# Changing an antibody Fv against a Hymenobacter phytase-like protein

The target is a phytase-like domain-containing protein from Hymenobacter.

Target sequence: MNGIEFHPDGYLLVAKTDDGSLFKVPLNAPATFTKIATSQNLVGIDGLSLQDVSTLYAVTNSQSKVYRLATTNAFADVAVTGTFETLPQFPTTLARRNDSETYVLYSNLDKLQAQTTPPVSAYTIIKLKFK

Starting Fv, with the heavy chain (HC) and light chain (LC) each numbered sequentially: VH: QVQLVQSGAEVKKPGASVKVSCKASGYTITDYGMSWVRQAPGQGLEWMGVIFIGGLTKYAQKLQGRVTMTTDTSTSTAYMELRSLRSDDTAVYYCARRVLARLDVWGQGTTVTVSS VL: DIQMTQSPSSLSASVGDRVTITCRASEDIRTVLSWYQQKPGKAPKLLIYAASKLQTGVPSRFSGSGSGTDFTLTISSLQPEDFATYYCQQGYMPSTFGQGTKLEIK

All structures and effects of changes described here are computed predictions, not measurements.

## 1. HC p.Leu56Gly and LC p.Met93Ile

This mutant comes out behind the starting design in the prediction, so the start remains the incumbent. HC Leu56 in CDR-H2 rests against target Asn28, and LC Met93 in CDR-L3 against target Asp9. Glycine only grazes Asn28, while the shorter, branched isoleucine just brushes target Pro8. CDR-H2 gains contacts with target Gly10 and Tyr11, but the light chain loses some with Phe6, Pro8 and Asp99. Thinner packing is a plausible cause.

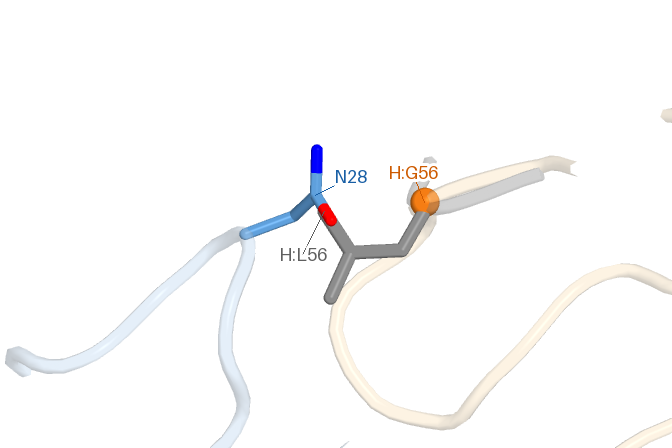
HC p.Leu56Gly near target Asn28, with the old binder overlaid on the new pose (old side chain gray, new one orange, target residues blue). These views use one predicted model apiece and draw its polar contacts as dashes; a bond that most other predictions lack is treated as absent in the text.

## 2. HC p.Leu100Arg and LC p.Thr31Phe

These changes are predicted to be strongly deleterious. HC Leu100 in CDR-H3 nestles among target Val53, Ser54, Thr71, Ala74 and Phe75, and its backbone hydrogen-bonds to Asp9. LC Thr31 in CDR-L1 touches target Asp99. The mutant cannot be placed reliably, so its contacts are unknown. Burying a charge in that partly hydrophobic pocket is probably costly, though the bulky phenylalanine may contribute.

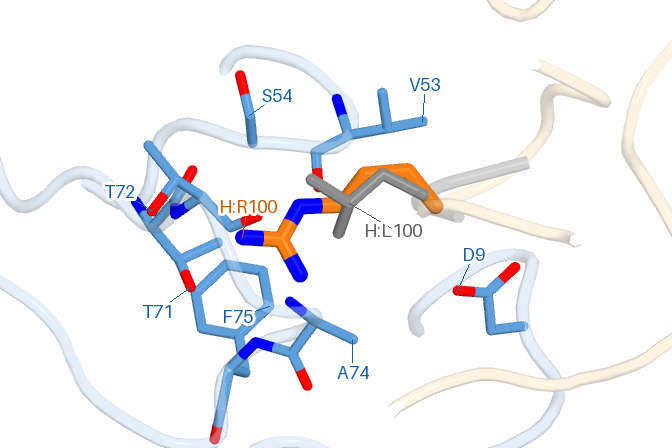
HC p.Leu100Arg overlaid on the incumbent's pose, near target Val53, Ala74 and Phe75.

## 3. HC p.Arg98Tyr and HC p.Ala101Arg

The prediction puts this CDR-H3 pair far behind the incumbent. HC Arg98 forms a salt bridge with target Asp9 and a hydrogen bond to the backbone of Pro8, while the HC Ala101 backbone also bonds to Asp9. No dependable pose emerges for the mutant. Tyrosine cannot supply the positive charge, and arginine may be too large for alanine's place.

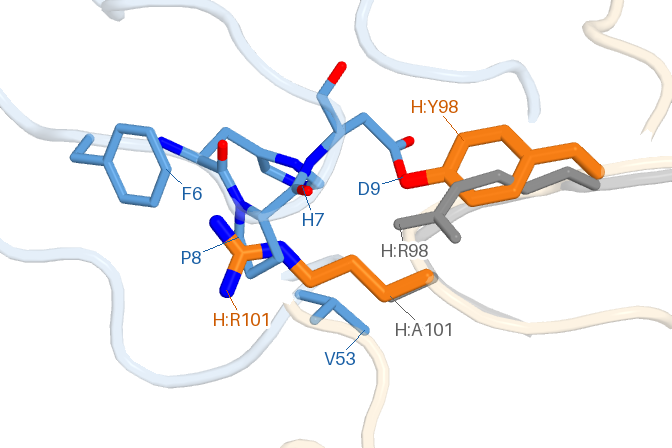
HC p.Arg98Tyr and p.Ala101Arg on the incumbent's pose, beside target Pro8, Asp9 and Val53.

## 4. HC p.Arg98Tyr and HC p.Leu100Met

A strongly deleterious effect is predicted here too. Tyrosine again removes the charge facing target Asp9. Methionine keeps HC position 100 hydrophobic, but is more flexible than leucine and may fit less snugly by target Val53 and Phe75. The complex is too uncertain to interpret, and the loss of arginine alone could account for the result.

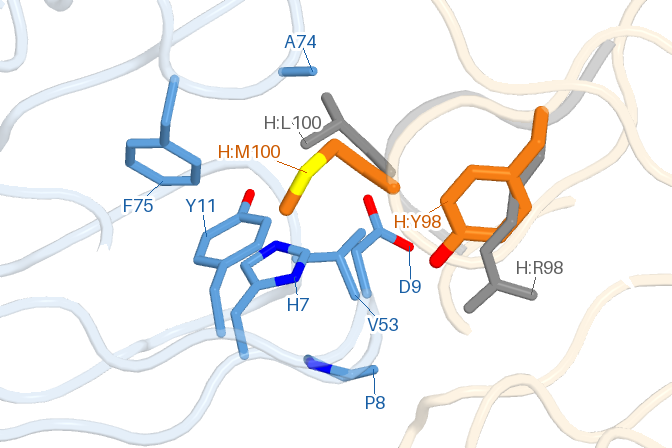
HC p.Arg98Tyr and p.Leu100Met on the incumbent's pose, with target Asp9, Val53 and Phe75.

## 5. HC p.Tyr32Thr and LC p.Arg30Tyr

This mutant falls far behind in the prediction. HC Tyr32 in CDR-H1 leans on target Asn73. LC Arg30 in CDR-L1 hydrogen-bonds to the backbone of target Leu50 and Gln51 and pairs with Asp99, despite lying against the like-charged Arg96. The new binding geometry is unresolved. Losing that polar network probably outweighs any relief from repulsion, and threonine may also fall short of Asn73.

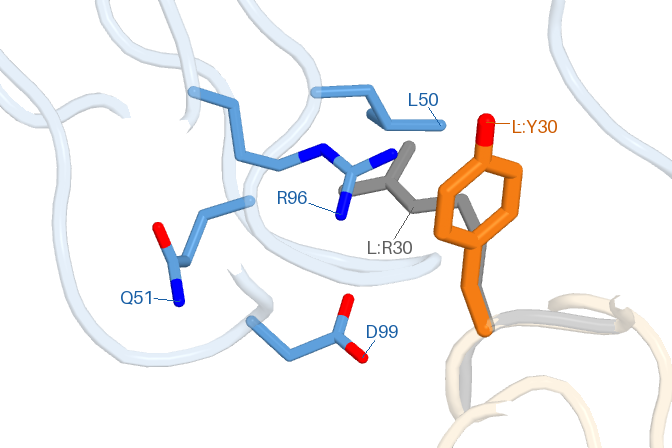
LC p.Arg30Tyr on the incumbent's pose, near target Leu50, Gln51, Arg96 and Asp99.

## 6. HC p.Ala101Tyr and LC p.Lys53Arg

Together, these are predicted to be highly deleterious. LC Lys53 in CDR-L2 makes a salt bridge with target Asp52, which arginine could in principle keep. That makes the tyrosine the likelier problem, since a large ring could crowd the spot where the HC Ala101 backbone meets target Asp9. Without a trustworthy pose, this remains an inference.

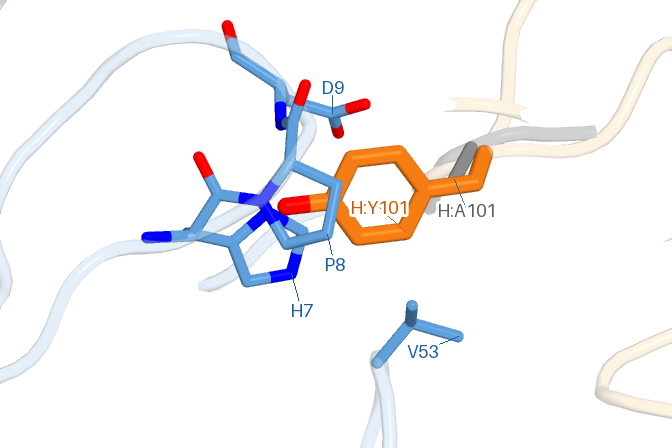
HC p.Ala101Tyr on the incumbent's pose, beside target His7, Pro8, Asp9 and Val53.

## 7. HC p.Phe52Asn and HC p.Leu100Pro

The pair trails the incumbent by a wide predicted margin. HC Phe52 in CDR-H2 lies against target Asp9, and asparagine offers less surface for packing. Proline lacks both leucine's reach into the pocket and a backbone NH to donate to Asp9. Either loss could explain why the mutant finds no convincing placement.

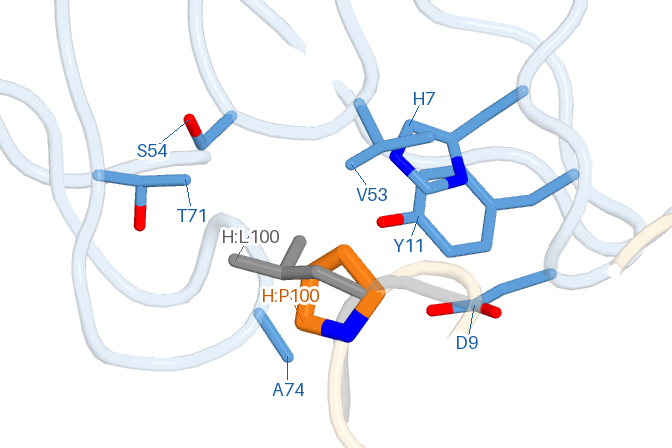
HC p.Leu100Pro on the incumbent's pose, with target Asp9, Val53 and Ala74.

## 8. HC p.Asp31Ser and HC p.Gly55Asp

This mutant comes out ahead in the prediction and becomes the incumbent, carrying both changes forward. In CDR-H1, HC Asp31 skims target Asn73 and Ala74, while serine skims only Ala74. In CDR-H2, HC Gly55 has no consistent contact, whereas aspartate reaches target Pro26. That added packing may help, although the two changes cannot be separated. The gain comes despite LC Ser67 losing its hydrogen bond to target Asp99 and LC Tyr92 its contact with target Phe6.

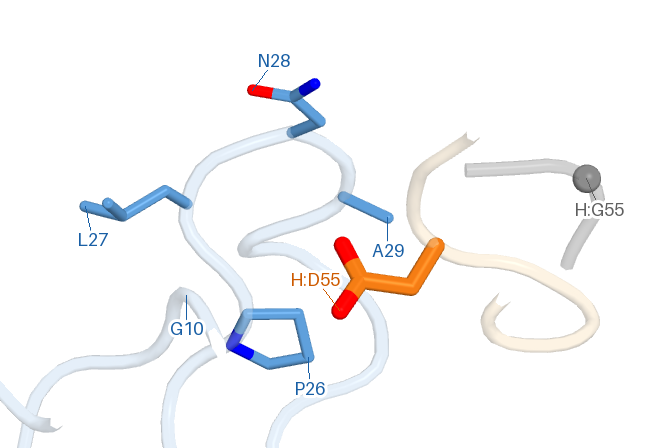
HC p.Gly55Asp near target Pro26, Leu27 and Asn28, with the old binder overlaid on the new pose.

## 9. HC p.Leu100Tyr and LC p.Val32Ala

Against the new incumbent, these changes are predicted to be strongly deleterious. HC Leu100 and LC Val32 in CDR-L1 both touch target Val53, and the valine also meets Pro8. The mutant's contacts cannot be assigned, but tyrosine may overfill the leucine pocket while alanine leaves a gap nearby.

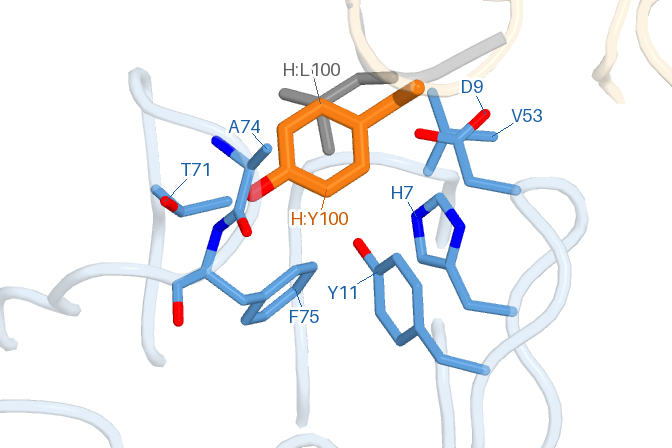
HC p.Leu100Tyr on the incumbent's pose, among target Val53, Thr71, Ala74 and Phe75.

## 10. HC p.Gly54Lys and LC p.Met93Trp

The predicted effect is deleterious. HC Gly54 in CDR-H2 only grazes target Ala29 and Thr32, whereas lysine packs against both and makes a backbone hydrogen bond to Asn28. At LC position 93, tryptophan trades methionine's contact with target Asp9 for Phe6, Gly10 and Leu27, plus a hydrogen bond to the Pro8 backbone. HC Asp55 loses target Pro26. The interface looks richer overall, so the contacts do not explain the result.

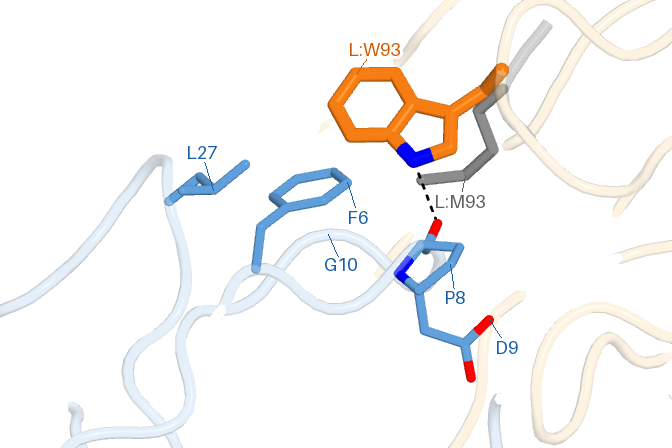
LC p.Met93Trp with target Phe6, Pro8, Asp9, Gly10 and Leu27.

## 11. HC p.Leu56Tyr and LC p.Gly91Gln

This combination lands far behind in the prediction. HC Tyr56 touches target Asn28 as leucine does, and LC Gln91 in CDR-L3, like glycine, hardly reaches target Pro8. Elsewhere, HC Ala101 gains target Val53, but HC Tyr32, Asp55 and Leu100 lose target Asn73, Pro26 and Ser54, respectively. The added bulk may shift the loops without earning new contacts of its own.

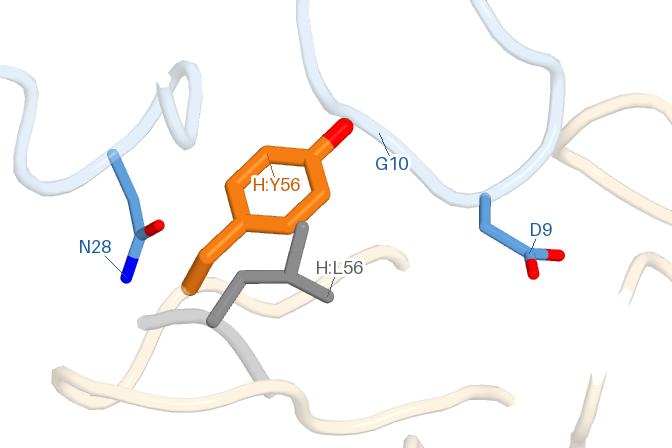
HC p.Leu56Tyr with target Asp9, Gly10 and Asn28.

## 12. HC p.Val99Ala and LC p.Pro94Thr

The pair is predicted to be beneficial, and both changes pass into the incumbent. HC Val99 in CDR-H3 brushes target Asp9 and Thr72, and alanine only Asp9. LC position 94 in CDR-L3 has no consistent contact before or after. The effect therefore seems indirect, perhaps through how the loops settle. HC Phe52 gains target Gly10, and HC Ile53 gains target Tyr11 and Pro26. Meanwhile HC Asp55, LC Val32 and LC Ser67 lose their packing with target Pro26, Pro8 and Asp99, respectively.

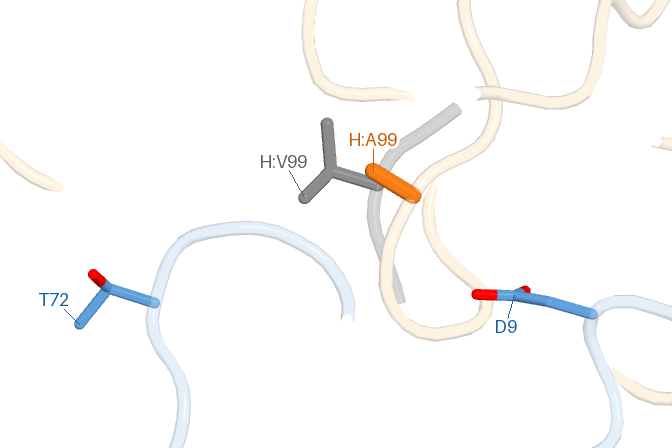
HC p.Val99Ala beside target Asp9 and Thr72.

## 13. HC p.Gly54Arg and HC p.Arg98Tyr

In the prediction, this mutant comes out far behind. The incumbent's HC Gly54 now makes a backbone hydrogen bond to target Asn28, which a long side chain might disturb. Tyrosine removes the HC Arg98 salt bridge to target Asp9. No reliable complex results, suggesting that an arginine added in CDR-H2 does not make up for it.

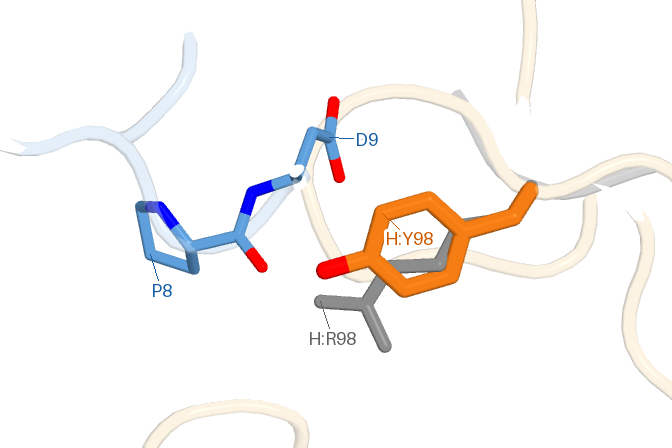
HC p.Arg98Tyr on the incumbent's pose, next to target Pro8 and Asp9.

## 14. HC p.Arg98Ile and LC p.Arg30Tyr

These changes are predicted to be severely deleterious. The two arginines pair with target Asp9 and Asp99, respectively, and both hydrogen-bond to the target's backbone. Neither replacement is charged, and the mutant's position is uncertain, plausibly because both chains lose a polar anchor.

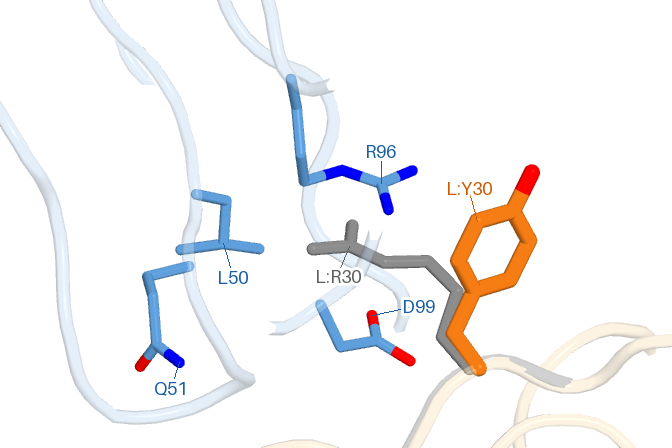
LC p.Arg30Tyr on the incumbent's pose, facing target Leu50, Gln51, Arg96 and Asp99.

## The final design and what the target wants

Mutant 12 is the overall best, far ahead of the start in the prediction and with a confidently modelled interface. It carries HC p.Asp31Ser, HC p.Gly55Asp, HC p.Val99Ala and LC p.Pro94Thr.

Final sequence: VH: QVQLVQSGAEVKKPGASVKVSCKASGYTITSYGMSWVRQAPGQGLEWMGVIFIGDLTKYAQKLQGRVTMTTDTSTSTAYMELRSLRSDDTAVYYCARRALARLDVWGQGTTVTVSS VL: DIQMTQSPSSLSASVGDRVTITCRASEDIRTVLSWYQQKPGKAPKLLIYAASKLQTGVPSRFSGSGSGTDFTLTISSLQPEDFATYYCQQGYMTSTFGQGTKLEIK

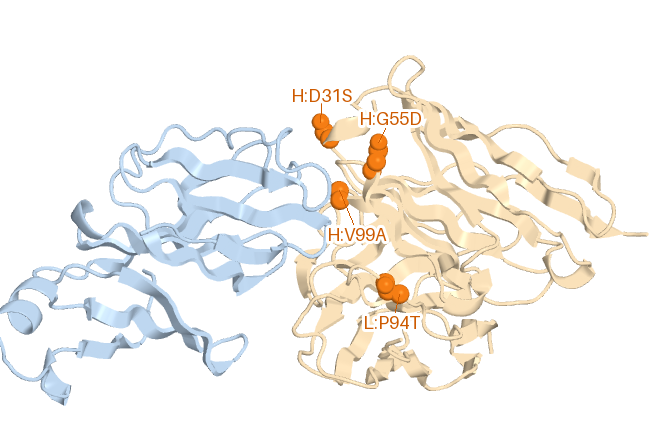
The whole final complex, with the target pale blue, the binder pale orange and side chains that differ from the start as orange spheres.

Because every mutant pairs two changes, preferences at single positions are inferred. The predictions favor a CDR-H3 built around target Asp9: a positive HC Arg98 for the salt bridge, a small HC Ala101 whose backbone can approach closely, and an aliphatic HC Leu100 in the pocket by target Val53, Ala74 and Phe75. In the light chain, they favor keeping the positive LC Arg30 and Lys53 opposite target Asp99 and Asp52.

Around this core, the favored design lays hydrophobic HC Phe52, Ile53 and Leu56 and LC Met93 over the target surface around Gly10, Pro26 and Leu27. The predicted gains come from modest changes at residues with little or no direct contact. The predictions argue against removing either anchoring arginine, making HC Leu100 charged, aromatic or proline, enlarging HC Ala101, or adding bulk at the rim merely to gain contacts.